Student: One phenylalanine stands out at this site, on a target helix with nanobody side chains gathered around it. The target is a bacterial nucleotidyltransferase domain-containing protein.

Target sequence: MLNGIVEILKKYLDPERIILFGSRTKENFYKNADFDIAVDNKKVDIRKKRKIMEAIEEVAGLYSCDLVFLGSVEKDFRNIILNTGKVIYERGRKG

Starting nanobody: EVQLVESGGGLVQAGGSLRLSCVASGITIRHNILAWYRQPPGNERDWVATIYKDIIAYADSVKGRFTVSRDNAKNTLYLQMNSLEPEDTATYYCWDYYRNIWGQGTLVTVSS

In silico complex, binder last:
């Protein structure tokens, strides 16, 4: 399921990183908790975002997913997500 | 149609407190990034705080004095402002991150 979300985000956004944050990064998350996903892109127009979210929903089944664009949030807010989240995809590489 | 309506502004003496409200329609506050900004008279808008679910970030100038919260059932965002100073005098706006939509603003005047 996360792999399917990652592939959709790669297809539509070509992000440098995809970060899982919120309740799904905790030691013991609940079965039906939301997936809070961040990408380092700037936000896209509402029509493109809706298309991306519709594709994700087809893969996520019963789970809900929310998407945050780190390139378009305030620095302090972005840093909280980066410092508490887990990188689940990074483009191409190491270091 | 998305609308944000602020209220709760007014005149308060330094050291006092106010709670601002932002009622949203056309979006669900629970799933959206929302923020408070303020515009001091004659100046540009300054960022105050951003909230997404349980993640909240504050500007350094308001940390420890201002608290953001929300009521999902009322679709309302709050800004609790304590220990107010004359420098907090501004029109306060709530803002929807994704749609770039602003409320009309609510004026806060802090007198010495």
């Amino acid at each position: 399921m996360l792999n399917g979300i990652v592939e959709i985000l790669k297809k539509y956004l070509d992000p440098e990183r995809i970060i899982l944050f919120g309740s799904r990064t905790k030691e013991n998350f609940y079965k039906n908790a939301d997936f809070d996903i961040a990408v380092d892109n700037k936000k896209v127009d509402i029509r493109k975002k809706r298309k991306i979210m519709e594709a994700i929903e087809e893969v996520a089944g019963l789970y809900s997913c929310d998407l945050v664009f780190l390139g378009s949030v305030e620095k302090d807010f972005r840093n909280i997500i980066l410092n508490t989240g887990k990188v689940i995809y990074e483009r191409g590489r190491k270091g | 149609e998305v609308q944000l309506v602020e209220s709760g502004g007014g005149l308060v003496q330094a050291g006092g407190s106010l709670r601002l409200s932002c009622v949203a329609s056309g979006i669900t506050i629970r799933h959206n990034i929302l923020a408070w900004y303020r515009q001091p008279p004659g100046n540009e808008r300054d960022w105050v705080a951003t909230i997404y679910k349980d993640i909240i970030a504050y500007a350094d100038s308001v940390k420890g004095r201002f608290t953001v919260s929300r009521d999902n059932a009322k679709n309302t965002l709050y800004l609790q402002m304590n220990s107010l100073e004359p420098e907090d005098t501004a029109t306060y706006y709530c803002w929807d991150y994704y749609r770039n939509i602003w409320g009309q603003g609510t004026l806060v005047t802090v007198s010495s």

What surrounds that residue?

Tutor: It is F77, which forms a hydrophobic patch with the target's F21, V68 and I80. Nearby, the target offers an acidic cluster, D34, D36 and D66, and a flank where K43 and K49 accompany I46 and F69. Numbering is sequential along each chain, with no antibody scheme. Structures and binding changes alike are computed, coming from a model's assessment of each variant's interface.

Student: Every replacement is in the nanobody, and each round is compared with the baseline, the best design so far. What do Y52->D and Y98->F do?

Tutor: The predicted effect is strongly negative. In CDR2, Y52 rests on target F21, V68 and F77 and hydrogen-bonds to D36 and D66, so aspartate plausibly costs packing while bringing like charges together. In CDR3, Y98 lies against target K43, I46, K49 and F69, and phenylalanine keeps that ring. The variant has no reliable pose, so these readings are inferences from the old contacts.

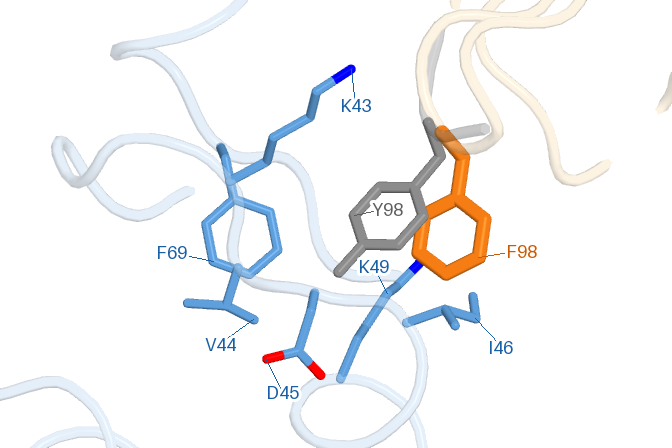
Y98->F, overlaid on the baseline pose near target K43, I46, K49 and F69, with the old side chain gray, the new one orange and target residues blue. In every panel, a dashed line is a polar contact in that particular model; the description keeps to bonds found in a majority of the models.

Student: How about I33->Y with T50->M?

Tutor: That pair ranks worse. I33 in CDR1 touches target V68, and T50 in CDR2 touches target F77. Both replacements are larger and may crowd the patch, though the model cannot place this variant with confidence.

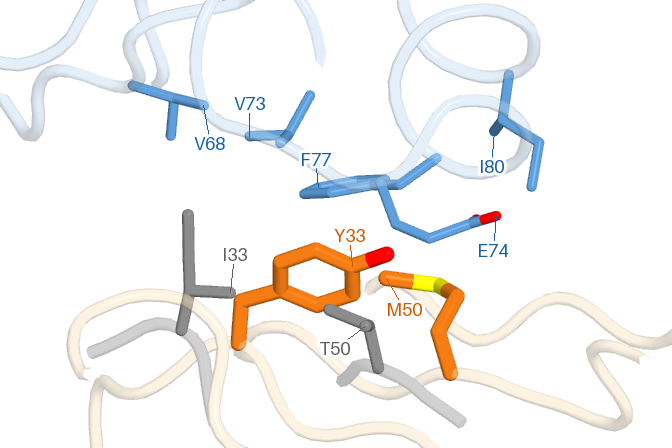
I33->Y and T50->M, with target V68, E74 and F77.

Student: And T50->L with Y98->I?

Tutor: Predicted affinity falls sharply. Leucine puts a larger, wholly nonpolar group beside target F77. Isoleucine gives up both the ring of Y98 and its hydrogen bond to the backbone of target V44. A branched chain may cover that flank poorly, but the pose is uncertain and either replacement could be responsible.

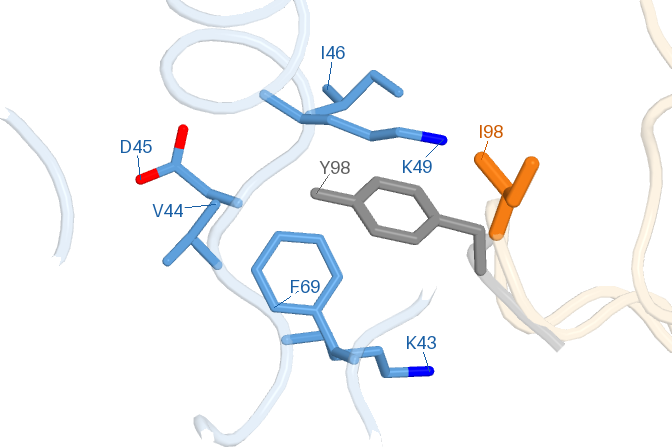
Y98->I, overlaid on the baseline pose near target K43, V44, I46 and F69.

Student: What happens with K53->A and A57->V?

Tutor: The nanobody is predicted to bind far more weakly. K53 in CDR2 forms salt bridges with target D34, D36 and D66, which alanine cannot do. A57 sits against target D76 and F77, where valine may be too bulky. The lost charge is a natural suspect, although no dependable structure confirms it.

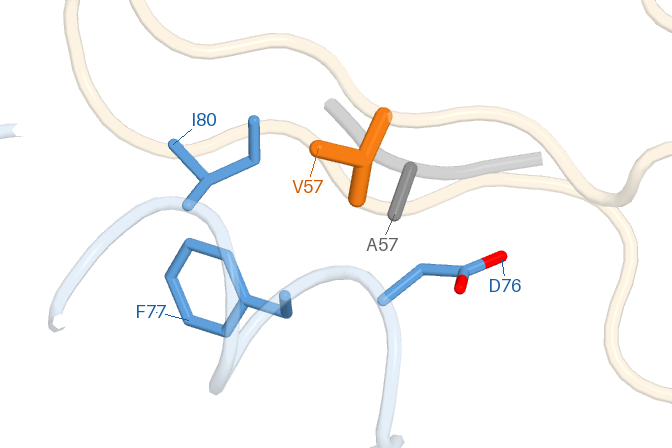
A57->V beside target D76, F77 and I80.

Student: What comes of H31->G with Y98->F?

Tutor: It is predicted to bind worse. H31 in CDR1 hydrogen-bonds to target D66, and glycine leaves no side chain for that job. Phenylalanine also drops the hydroxyl of Y98. With the placement unresolved, the two costs cannot be separated.

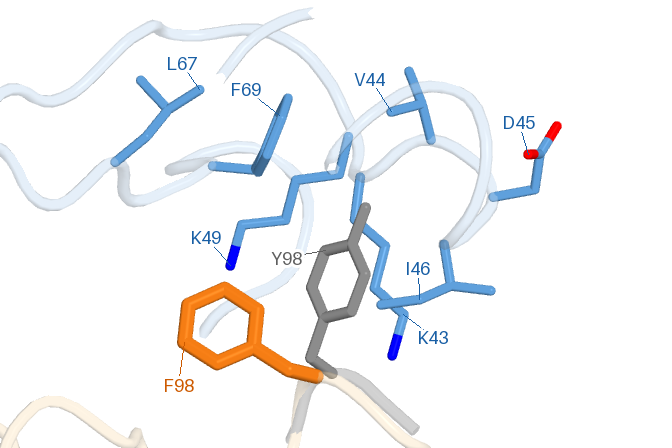
Y98->F, overlaid on the baseline pose beside target V44, I46 and F69.

Student: Suppose H31->S accompanies Y98->F instead?

Tutor: Again the predicted effect is negative. Serine can form hydrogen bonds, but it may be too short to reach target D66 as histidine does. The pose remains doubtful, and since both rounds contain F98, they do not isolate position 31.

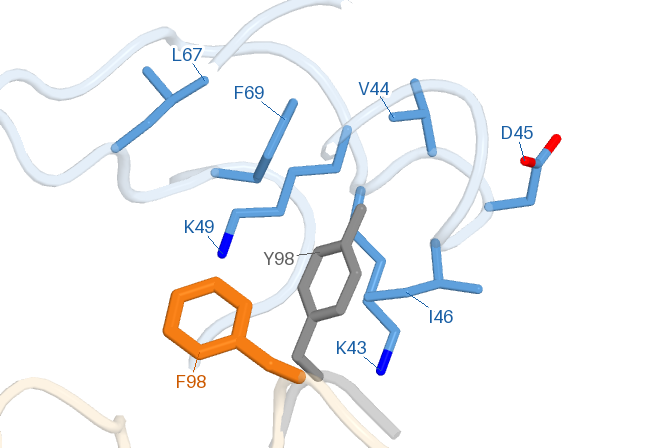
Y98->F, superimposed on the baseline pose near target K43, K49 and F69.

Student: What about I55->N and Y97->E?

Tutor: This variant ranks far worse. I55 in CDR2 nestles against target F21, F77 and I80, an oily surface with little to offer a polar amide. Y97 in CDR3 lies along target K43, S72 and V73 and hydrogen-bonds to the F69 backbone. Glutamate loses that ring, though it could in principle pair with K43. No trustworthy pose shows whether it does.

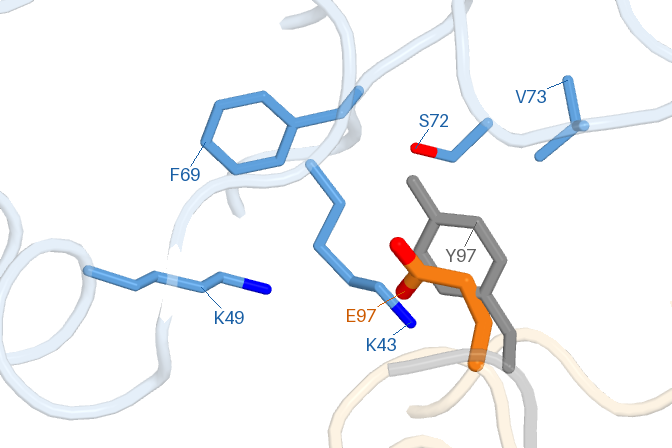
Y97->E among target K43, F69, S72 and V73.

Student: How do Y58->T and Y98->F fare?

Tutor: Predicted affinity falls. Y58 in CDR2 only grazes target D76, so threonine has little direct contact to lose. The missing hydrogen bond from Y98 to the target V44 backbone might matter in this setting, but the new arrangement is uncertain and the contacts do not settle it.

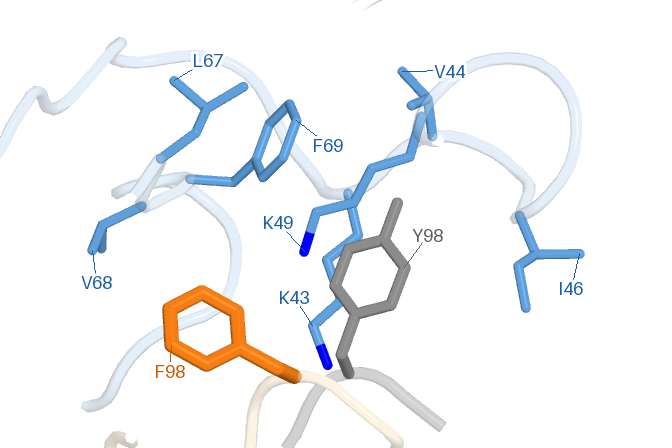
Y98->F with target K43, V44, I46 and F69.

Student: And K53->N together with Y98->I?

Tutor: They are predicted to bind much worse. Asparagine is polar, but it has neither lysine's charge nor its reach toward the target's acidic cluster. Isoleucine again removes the ring lying on target I46 and F69. Both sides of the interface probably suffer, though the model finds no convincing placement.

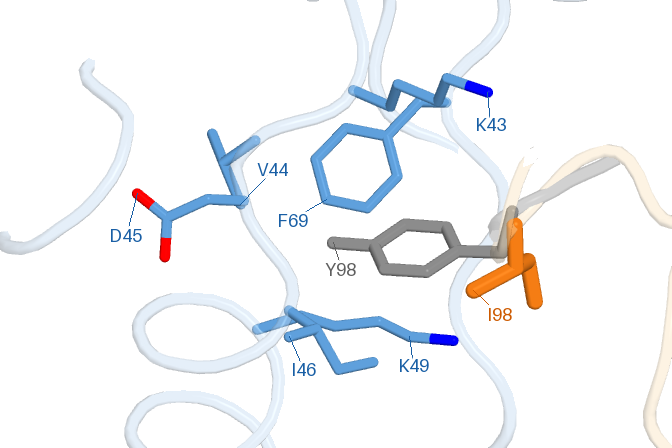
Y98->I, superimposed on the baseline pose near target I46, K49 and F69.

Student: What is the effect of Y52->R and I55->L?

Tutor: The predicted effect is negative, and large. Arginine might seem suited to target D36 and D66, but position 52 also faces F21, V68 and F77, where a charge may be unwelcome. Leucine keeps position 55 hydrophobic while changing its shape. Without a firm pose, neither can be singled out.

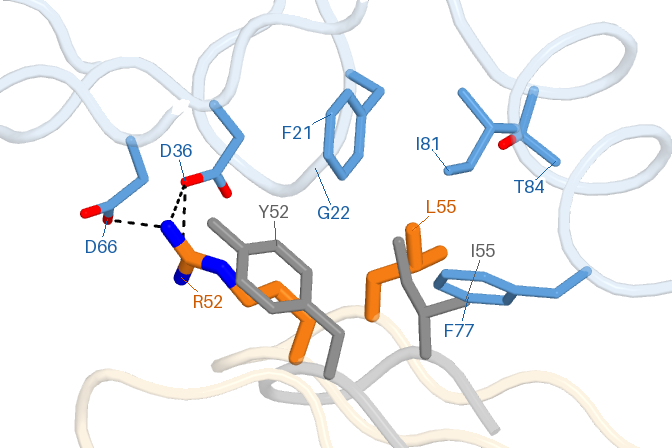
Y52->R and I55->L, with target F21, D36, D66 and F77.

Student: How does H31->N with Y52->G turn out?

Tutor: It ranks much worse. Asparagine could conceivably keep a hydrogen bond to target D66, but glycine removes the whole side chain spanning the acidic and hydrophobic patches. I suspect an empty space over target F21 and V68, although the modelled pose is too unsure to show one.

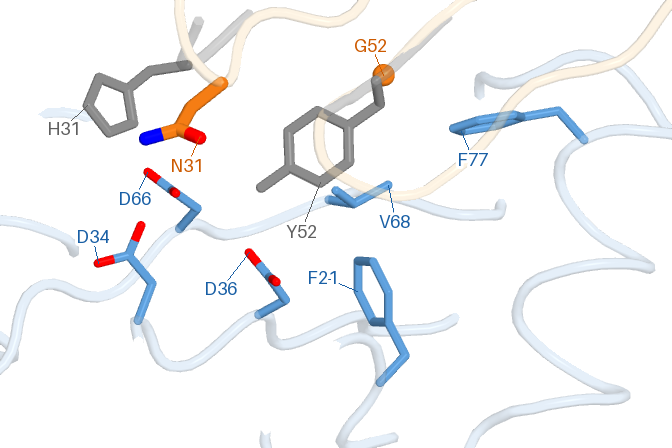
Y52->G and H31->N, overlaid on the baseline pose near target F21, D66, V68 and F77.

Student: What about Y98->F and N100->S?

Tutor: This design is predicted to bind more weakly. N100 in CDR3 just brushes target K43, while Y98 has the hydrogen bond to the target V44 backbone. Small changes in neighboring residues could shift the loop, but no secure structure emerges to explain the decline.

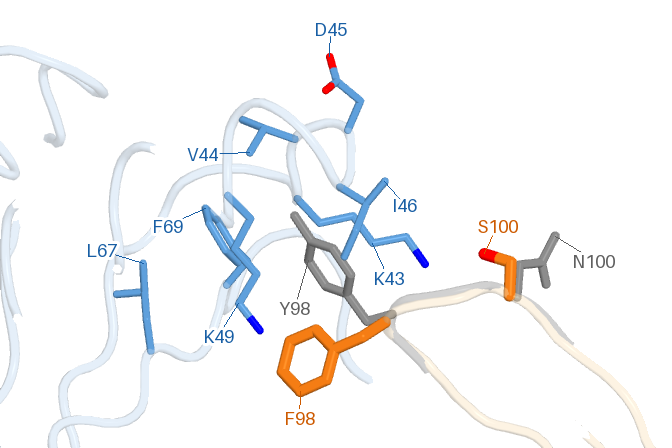
Y98->F and N100->S, overlaid on the baseline pose near target K43, V44 and I46.

Student: And Y52->H with R99->W?

Tutor: The pair ranks worse. Histidine keeps a ring, but a smaller, more polar one that may suit target F21, V68 and F77 less well. R99 in CDR3 makes only glancing contact with target I46, and the uncertain pose leaves open what tryptophan does there.

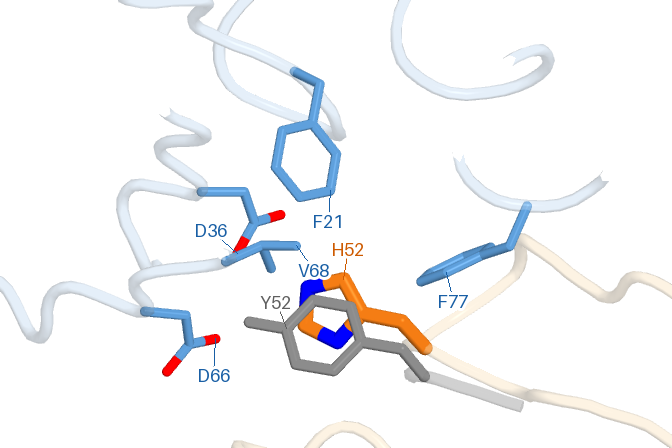
Y52->H among target F21, D36, D66, V68 and F77.

Student: What follows from T50->V and Y52->G?

Tutor: Predicted affinity falls steeply. Valine is about the size of threonine and could still touch target F77, whereas glycine strips away the ring at 52. Neither G52 variant settles into a credible pose, and their shared large drop suggests that the ring matters.

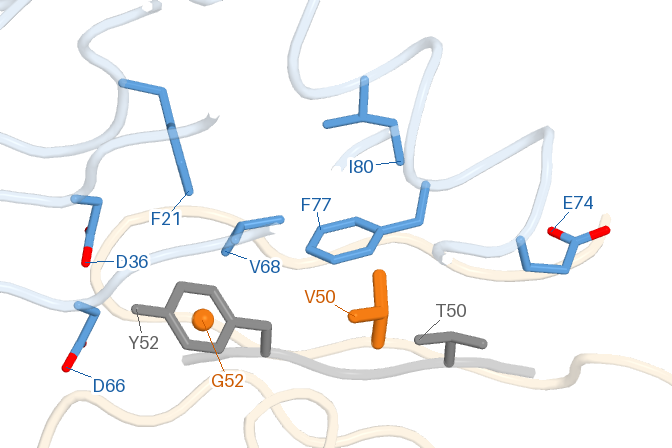
Y52->G and T50->V, with target F21, V68, E74 and F77.

Student: How about I55->V and Y98->F?

Tutor: That combination is predicted to bind worse. Valine is one carbon smaller than isoleucine and may fill the space by target F21, F77 and I80 less completely. F98 changes the other flank at the same time, and the placement is unreliable, so the cause stays open.

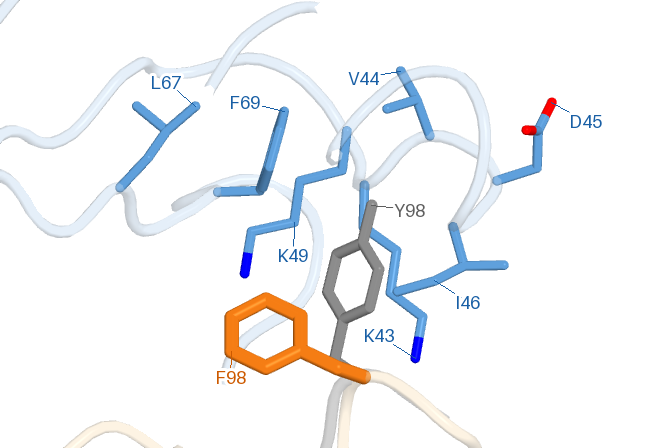
Y98->F, laid over the baseline pose beside target K43, I46 and F69.

Student: What do I33->V and T50->G give?

Tutor: A negative predicted effect. Both shrink side chains, one facing target V68 and the other F77. Enlarging this pair also ranks worse, so the fit here may be size-sensitive, though neither variant has a well-defined pose. The starting design is still the baseline.

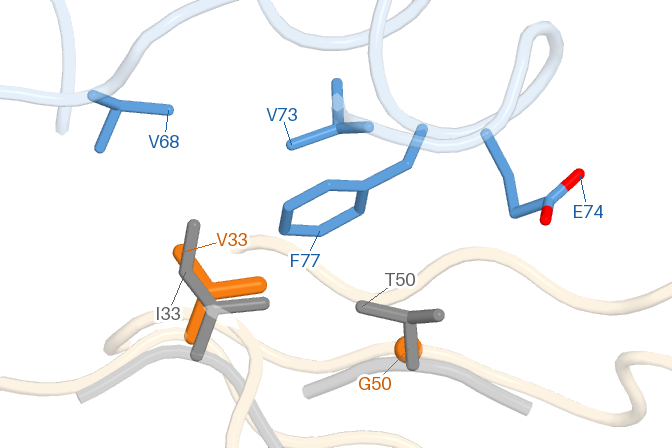
I33->V and T50->G, with target V68, V73, E74 and F77.

Student: What happens with Y58->V and Y97->D?

Tutor: Predicted affinity rises. D97 keeps the backbone hydrogen bond to target K43 and adds a salt bridge with it, giving up tyrosine's packing and its bond to the F69 backbone. V58, like Y58, scarcely meets target D76. Elsewhere, I33 gains contact with target F77, while Y52 loses its hydrogen bond to D66 and Y98 loses contact with K49.

The charge pair may outweigh those losses, though V58 could contribute. It also suggests that the earlier E97 variant suffers from N55 or from glutamate's extra length, more than from negative charge itself. Both replacements enter the baseline.

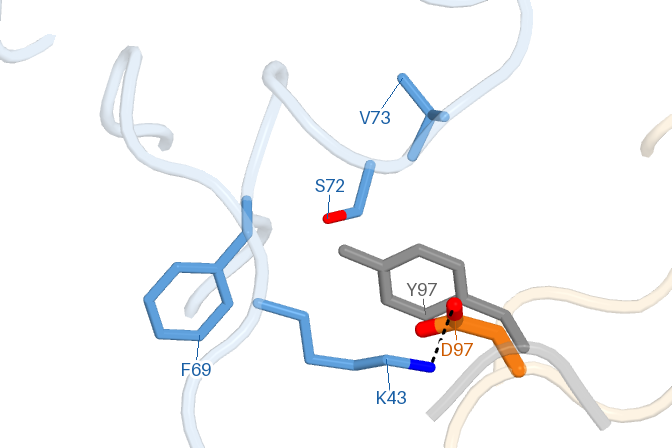
Y97->D beside target K43, F69, S72 and V73.

Student: From that baseline, what do D97->N and Y98->F do?

Tutor: The nanobody is predicted to bind more tightly. N97 surrenders the salt bridge but keeps the backbone bond to target K43 and adds a hydrogen bond to the S72 backbone. In this baseline Y98 packs against target I46 alone, whereas F98 reaches K43, I46, K49 and F69. T50 also gains a hydrogen bond to target E74, and Y52 regains its bond to D66.

Every earlier F98 variant ranks worse, but each keeps Y97 and carries a different second replacement. Those partners may be the trouble, or phenylalanine may seat better beside a small residue at 97. N97 and F98 are carried forward together.

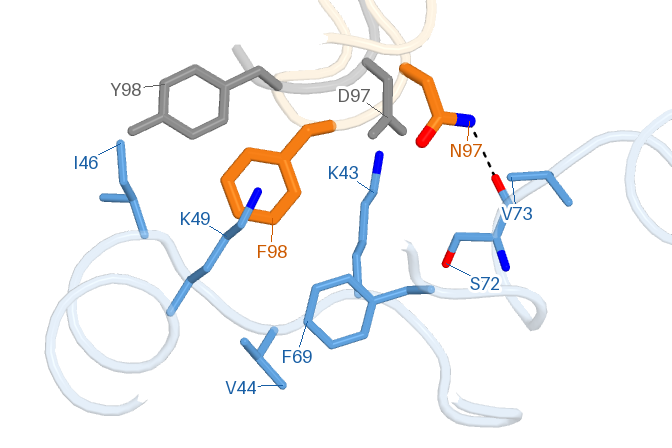
Y98->F and D97->N, with target K43, I46, K49, F69 and S72.

Student: And H31->R with Y52->F?

Tutor: This ranks better, and both join the baseline. R31 forms a salt bridge with target D66 where histidine offers a hydrogen bond. F52 loses tyrosine's hydrogen bonds to target D36 and D66 and its packing on D36, but stays against F21, V68 and F77 and now touches D66. Plausibly arginine satisfies the acid while the ring preserves the hydrophobic contact, although neither replacement is tested alone.

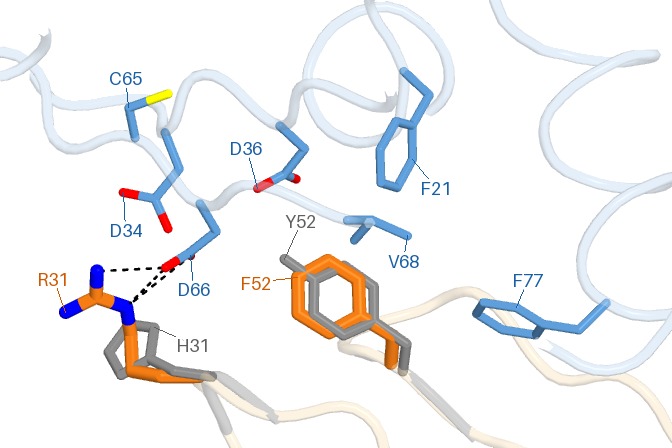
Y52->F and H31->R, with target F21, D36, D66, V68 and F77.

Student: Which design is best overall?

Tutor: The one carrying H31->R, Y52->F, Y58->V, Y97->N and Y98->F. It is predicted to bind far better than the start, and its modelled interface is confident.

Final nanobody: EVQLVESGGGLVQAGGSLRLSCVASGITIRRNILAWYRQPPGNERDWVATIFKDIIAVADSVKGRFTVSRDNAKNTLYLQMNSLEPEDTATYYCWDNFRNIWGQGTLVTVSS

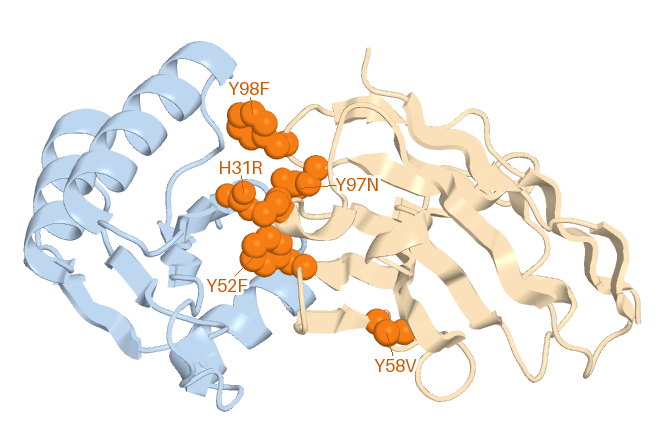
The final complex, with the target pale blue, the nanobody pale orange and side chains that differ from the start as orange spheres.

Student: So what does this target want from a binder?

Tutor: The predictions favor positive charge at the target's acidic cluster, with nanobody R30 meeting D34, R31 meeting D66, and K53 bridging D34, D36 and D66. Over target F21, V68, F77 and I80, they favor a phenyl ring at 52, supported by isoleucines at 33 and 55 and the compact T50 and A57. On the other flank, they favor a small polar residue at 97 near target K43 and S72, beside a ring at 98 covering I46 and F69. Framework Y37 and W47 hold their contacts at target E74, while nanobody D60 remains near the like-charged target D76, an untested possible liability.

The predictions discourage neutralizing 53, putting glycine or a charge at 52, making 55 polar, exchanging the ring at 98 for isoleucine, and resizing 33 and 50 together. Since all replacements come in pairs, these preferences are inferences, and the same replacement can fare differently in different company.